# Designing a minibinder for ribonuclease HII

The target is ribonuclease HII from the Terrabacteria group.

Target sequence: MSTLDLFNYDARYVDIVAGCDEVGRGPLAGPVTVAACIMPHGFFIEGINDSKKLSEKKREQLFEKIIKVAKYEVCSIEPKVIDQINILEATKLAMKTVISKLNAPLTLVDAVNLDIPQKTVSIIKGDATSYSIAAASIIAKVIRDRLMREYDELYPQYGFADNKGYGTSAHILALKTYGETPIHRKSFIKNFI

Starting binder: MLPIPGTDWSYVEMGEDDSRDYISFVSDDGEEVKLFLEEIEGWYSLSPKELLEEAEKELERRR

This is the structural model for those sequences.
């Protein structure tokens, strides 16, 4: 779908809408990161439909354009909390947090049903459907990728700059060779080491 | 590749494809299967072997 198709999807809602999305459910290391954002009414930024298909450079460029105009909130939930409450509940906690802070009349949420007082609509494949969700997805991805590049400097043995914490064969080999770090999700890695 | 004990399959990786997190396996015969984690309720509580069992169910559905 084109950026215009996503943009027009959001126009079906008469309220000011926020989009909400997460990145980082599956990685063995690092946080899950959630963003929510309100794009100004009528403000169109070409390219907001392909956060994962974009080059890192292009995604960063879109991010800078988005944050110049959007009201947004970000919440990352750290591995120790993920281990304590599981990834689904951690994702929901982060979503509830950013939705509450942003306080839009309506929030479009990618695929997750939330039982909260704020008005939400869950949209399956929301980042491929809604402009606001796609914008939130870009924000979450850029911020999480930056965090993982920073962790690569602190823990250079695991390839975090490239794998972003995902369980590639090389990442699992590094775990077996060097052990876990404080940012590894103990509940996720127990079956690999 | 990480062999899964008691099976002809090995874990290949977890990754992200088209904004969807997945797990993938390969058989000794070279057959590959990819399973999107969002399609499995409670995937985060499942071992690689249990996730392989879900993937095998999906392969049978595709027949």
């Amino acid at each position: 779908m084109s950026t215009l198709d996503l943009f027009n999807y959001d126009a079906r809602y008469v309220d000011i809408v926020a989009g909400c999305d997460e990145v980082g459910r599956g990685p063995l290391a690092g946080p899950v990161t959630v963003a929510a954002c309100i794009m100004p009414h009528g403000f169109f930024i070409e390219g907001i439909n392909d956060s994962k298909k974009l080059s890192e450079k292009k995604r960063e460029q879109l991010f800078e354009k988005i944050i110049k105009v959007a009201k947004y909130e970000v919440c990352s939930i750290e591995p120790k909390v993920i281990d304590q409450i599981n990834i689904l509940e951690a994702t929901k906690l982060a979503m509830k947090t950013v939705i509450s802070k942003l306080n839009a009349p309506l929030t479009l949420v990618d695929a997750v049903n939330l039982d909260i007082p704020q008005k939400t609509v869950s949209i399956i494949k929301g980042d491929a459907t809604s402009y606001s969700i796609a914008a939130a997805s870009i924000i979450a991805k850029v911020i999480r990728d930056r965090l993982m590049r920073e962790y690569d400097e602190l823990y250079p043995q695991y390839g975090f700059a490239d794998n972003k914490g995902y369980g590639t064969s090389a990442h699992i080999l590094a775990l077996k060779t060097y052990g876990e770090t404080p940012i590894h999700r103990k509940s996720f890695i127990k079956n690999f080491i | 590749m990480l062999p899964i004990p008691g099976t002809d399959w090995s874990y290949v990786e977890m990754g992200e494809d088209d904004s969807r997190d997945y797990i993938s396996f390969v058989s000794d015969d070279g057959e590959e299967v990819k399973l999107f984690l969002e399609e499995i309720e409670g995937w985060y509580s499942l071992s690689p072997k249990e996730l392989l069992e879900e993937a095998e169910k999906e392969l049978e559905r595709r027949r």

Every structure and effect described here is a prediction from a structural model, plausible but unverified by experiment.

## The binder's strands and nearby loops

Is binding worse or better with E to P at position 41?

Prediction: Far worse. The binder's E41 sits in a loop with no steady target contact, yet the variant can no longer be placed reliably on the target. Lost contacts cannot explain this, though proline's rigid backbone may distort the loop. The starting design remains the current lead.

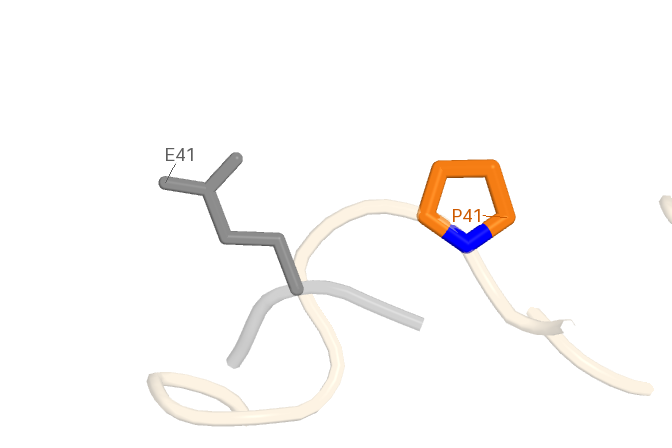
E to P at position 41, overlaid on the earlier pose, with the old side chain gray and the new one orange; target residues, blue elsewhere, are too distant to appear. Throughout, dashed lines are the polar contacts of just the one model drawn; a bond that most other predictions lack is treated as absent in the text.

Suppose G becomes L at position 15. Is binding expected to drop?

Prediction: No, it stays about level. In the binder's first strand, G15 only grazes the target's Y166, while leucine rests against Y166 and T168. The binder's E16 also gains a hydrogen bond to target Y166, and its W43 meets target G26. These additions bring no clear benefit, so glycine stays.

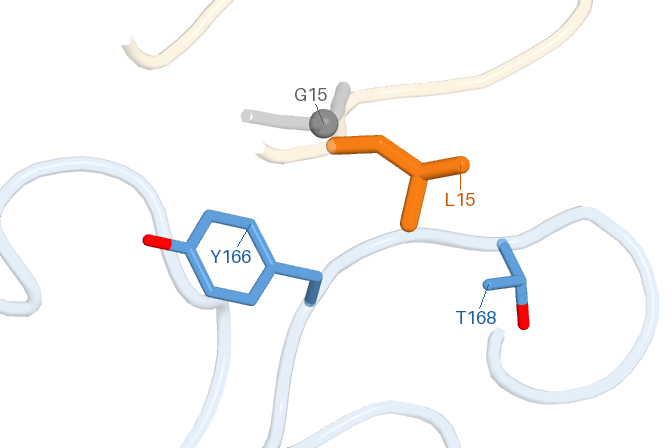
G to L at position 15, with target residues Y166 and T168.

Is binding gained or reduced with L to A at position 2 and L to Y at position 37?

Prediction: Sharply reduced. Both are loop residues: the binder's L2 lies against target F192, and its L37 brushes target G26. With both replaced, the binding arrangement becomes uncertain. Lost hydrophobic contact or added bulk could be responsible, but this step cannot separate them. Neither mutation is kept.

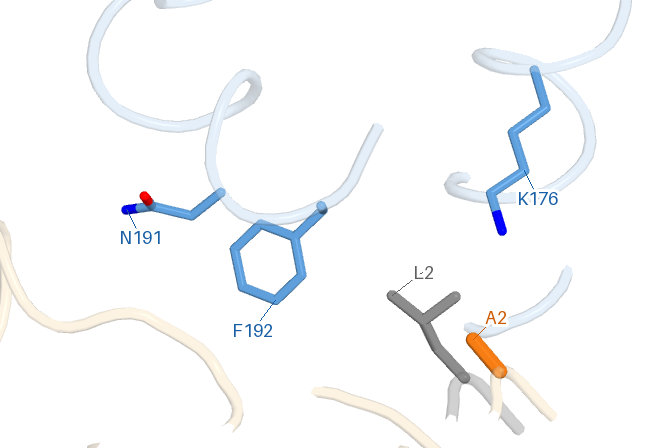
L to A at position 2, with target residues K176, N191 and F192.

Does D to L at position 21 make this a weaker binder?

Prediction: Yes, much weaker. From the second strand, the binder's D21 hydrogen-bonds to the target's Y166 and to the backbone of R25 and G26, nestling against G26 and Y166. Leucine's side chain cannot make those bonds, which probably explains why the variant finds no convincing fit. Aspartate stays.

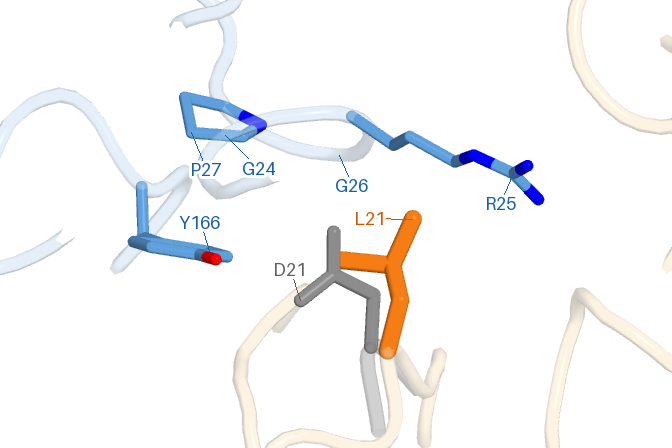
D to L at position 21, overlaid on the earlier pose, with target residues G24 to P27 and Y166.

Is binding worse or better with L to Y at position 2 and E to D at position 16?

Prediction: Worse. In the current lead, L2 contacts target F192, while E16, on the first strand, forms a salt bridge with target K141 and leans on Y166. The variant's placement is too uncertain to assign contacts. Aspartate keeps the charge but may lack the reach, or tyrosine may fit poorly. Both mutations are dropped.

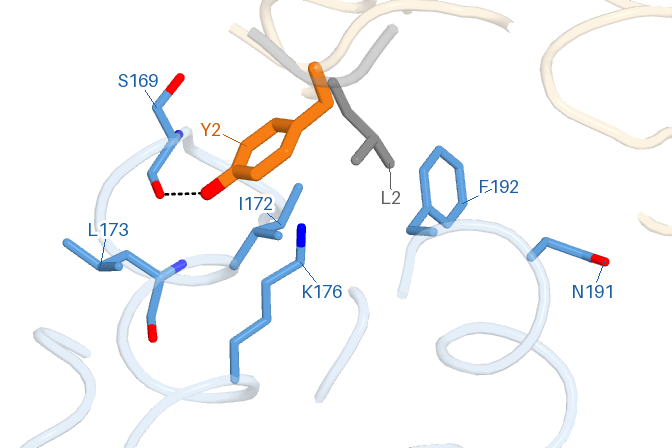
L to Y at position 2, with target residues including I172, K176 and F192.

Assume M becomes I at position 14. Is binding expected to fall?

Prediction: No, it rises. This first-strand position keeps its backbone-to-backbone hydrogen bond with target G167, and isoleucine adds contact with target G26. The binder's E16 gains a hydrogen bond to target Y166, while its Y11 loses touch with target I172. Beta-branched residues favor strands, so isoleucine may steady this one as well as improve the fit. This variant becomes the current lead.

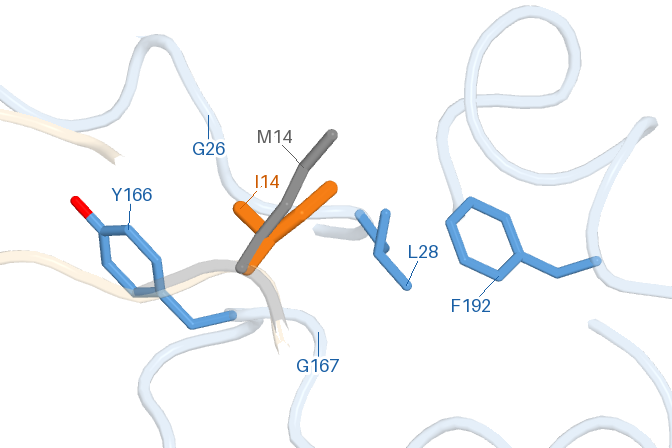
M to I at position 14, with target residues including G26, Y166 and G167.

## Around the target's R25, D127 and S169

Is binding gained or reduced with L to I at position 37?

Prediction: Greatly reduced. The binder's loop leucine skims target G26, whereas isoleucine settles against target R25. Elsewhere, binder residues Y11, I14 and W43 gain contacts with target I172, F192 and G26, respectively, and binder P48 loses target F192. These shifts do not explain so large a decline. Leucine stays.

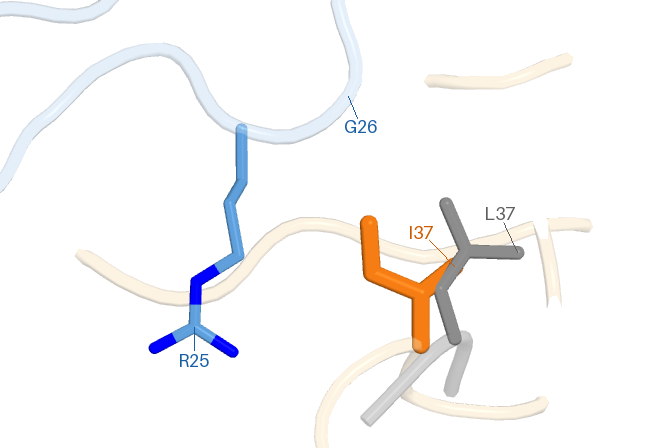
L to I at position 37, with target residues R25 and G26.

Would S to K at position 19 weaken the binder?

Prediction: Yes, it is weaker. The binder's S19, in a loop, hydrogen-bonds to the target's D50 and D127. Lysine might seem a natural partner for those acids, but it bonds to target S137 instead. A short hydroxyl side chain seems to suit the spacing better, and serine is retained.

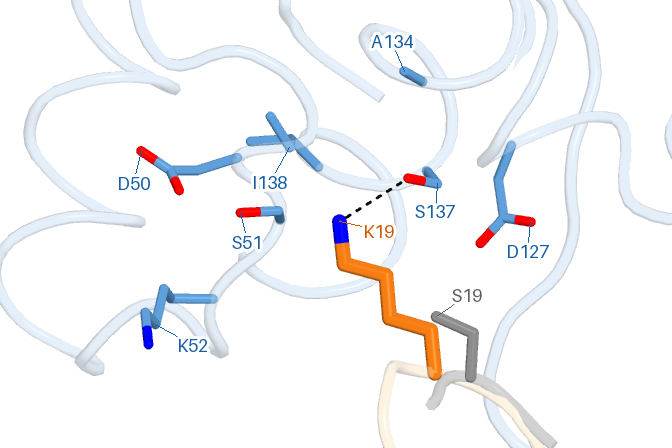
S to K at position 19, with target residues including D50, D127 and S137.

Is binding worse or better with M to Y at position 1 and V to K at position 12?

Prediction: Worse. Both original residues hydrogen-bond to target S169 through their backbones. On the binder's first strand K12 keeps that bond, but the terminal Y1 hardly reaches the serine. Binder E16 loses its hydrogen bond to target Y166, and binder D18 approaches the similarly charged target D50. Together these may outweigh a new bond from binder S19 to target S51. Neither mutation carries forward.

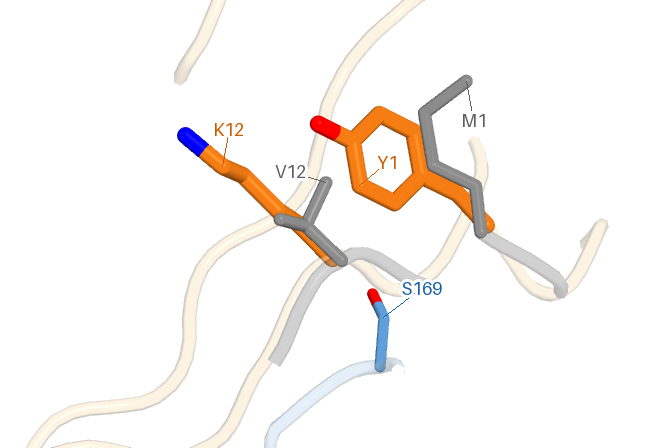
M to Y at position 1 and V to K at position 12, with target residue S169.

## The surface around the target's I87 and F192

Suppose Y becomes W at position 44 and P becomes L at position 48. Is binding expected to drop?

Prediction: No, it rises substantially. In the binder's loop, W44 covers the same target residues as tyrosine did (N86, I87 and L88) with a larger ring system. In its helix, L48 retains proline's contacts with target N191 and F192 and adds a backbone hydrogen bond to N191. Binder L46 gains one too.

Leucine has the backbone NH that proline lacks, which may permit its new bond, and tryptophan may bury more hydrophobic surface. Neither mutation is tested alone, so the credit belongs to the pair. Both join I14 in the current lead.

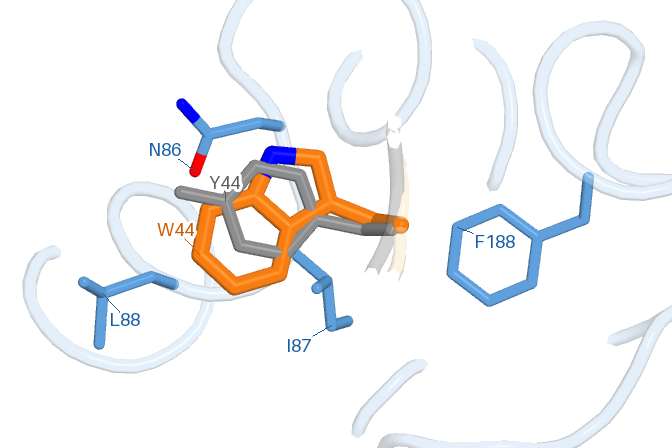
Y to W at position 44, with target residues N86, I87, L88 and F188.

Is binding gained or reduced with L to R at position 48?

Prediction: Heavily reduced. The binder's L48 sits against target N191 and F192, and with arginine no dependable complex emerges. Arginine could offer the same backbone hydrogen bond, so the likely problem is a long, charged side chain beside the target's phenylalanine. Leucine remains.

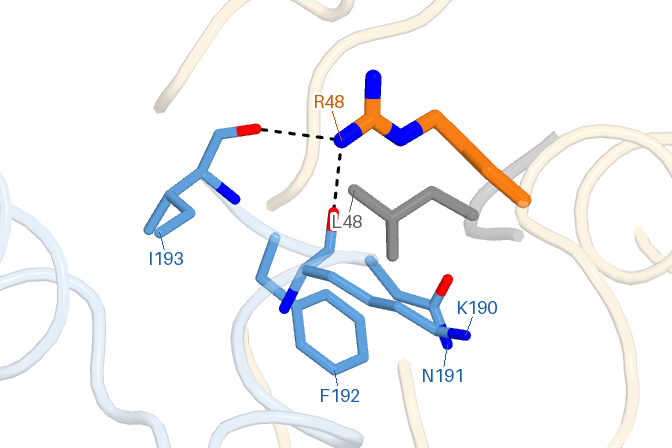
L to R at position 48, with target residues K190 to I193.

Does S to D at position 47 make the binder weaker?

Prediction: No, roughly equivalent. Either residue in this binder loop makes only glancing contact with target N191, so the added charge probably has little to act on. The current lead keeps serine.

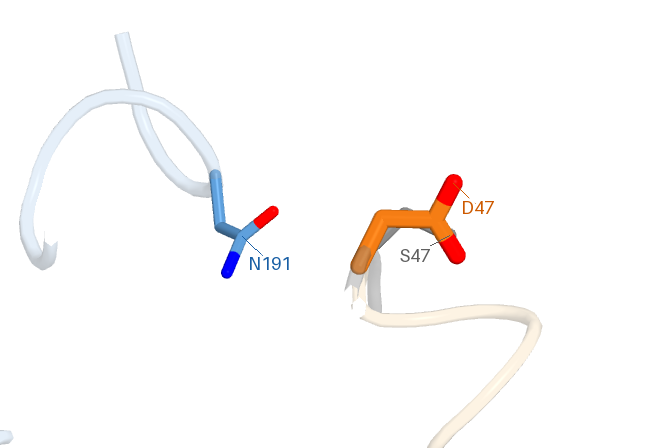
S to D at position 47, with target residue N191.

Is binding worse or better with W to H at position 44 and L to Q at position 46?

Prediction: Far worse. The binder's H44 still meets target N86 and I87 but trades L88 for F188. Its Q46 preserves the backbone bond to target N191. A smaller, more polar ring may cover this hydrophobic patch poorly, although losing the leucine could also matter. Both mutations are discarded.

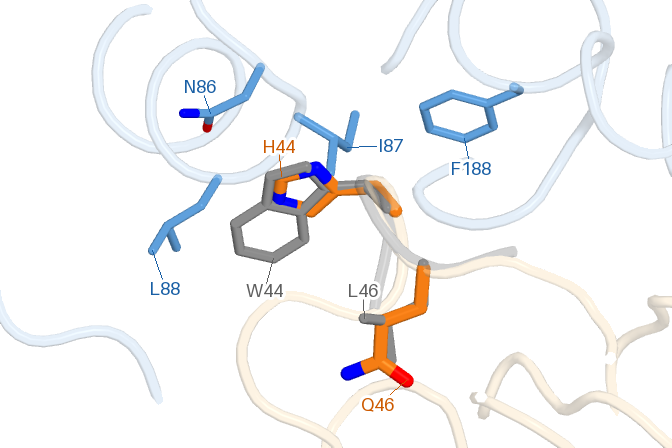
W to H at position 44 and L to Q at position 46, with target residues N86, I87, L88 and F188.

Assume E becomes T at position 16 and W becomes E at position 44. Is binding expected to fall?

Prediction: Yes, steeply. In the current lead, E16 forms salt bridges with target K52 and K141 and a hydrogen bond with Y166, while the binder's W44 covers target N86 to L88. The variant has no trustworthy placement. Threonine removes a complementary charge and glutamate puts a charge against a greasy surface, so either could be responsible. Neither is kept.

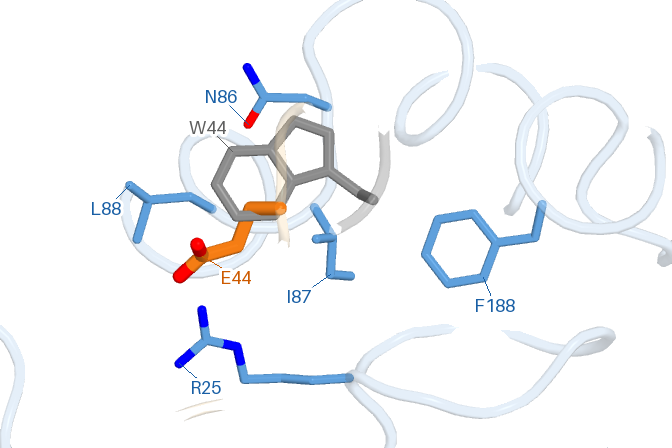
W to E at position 44, overlaid on the earlier pose, with target residues including N86, I87 and L88.

Is binding gained or reduced with L to V at position 2?

Prediction: Neither; it is about the same. In the current lead, L2 only brushes target K176 and F192, and valine lies just as lightly against target I172. Such marginal contact may explain why a conservative swap is tolerated. Leucine stays.

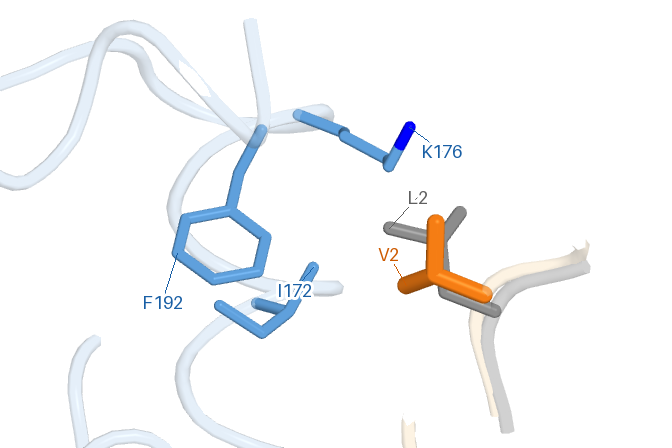
L to V at position 2, with target residues I172, K176 and F192.

## What this target wants from a binder

The best design carries M to I at position 14, Y to W at position 44 and P to L at position 48. Its interface is modelled with confidence, and it is predicted to bind far better than the start.

Final binder: MLPIPGTDWSYVEIGEDDSRDYISFVSDDGEEVKLFLEEIEGWWSLSLKELLEEAEKELERRR

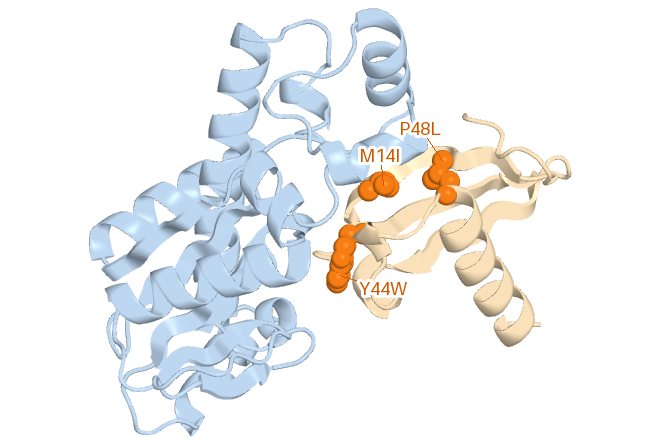
The final complex, with the target pale blue, the binder pale orange and the mutated side chains as orange spheres.

The predictions favor a binder that combines closely fitted polar contacts with hydrophobic cover. On the polar side, that means aspartate at position 21 for the target's Y166 and its backbone at R25 and G26, glutamate at 16 for target K52 and K141, and a small hydroxyl at 19 for target D50 and D127. Alongside them, isoleucine at 14 fits against target G26 while its backbone pairs with G167.

On the hydrophobic side, the favored design has tryptophans at 43 and 44 over target I87, L88 and F188, with tyrosine at 11 and leucine at 48 against target F192. The binder's backbone at 46 and 48 bonds to target N191.

The predictions argue against leucine at 21, lysine at 19 and arginine at 48. Less directly, since those mutations come in pairs, they also discourage shorter side chains at 16 and polar or charged replacements for W44. Even loops with little target contact need care: proline at 41 and isoleucine at 37 each carry a large predicted cost.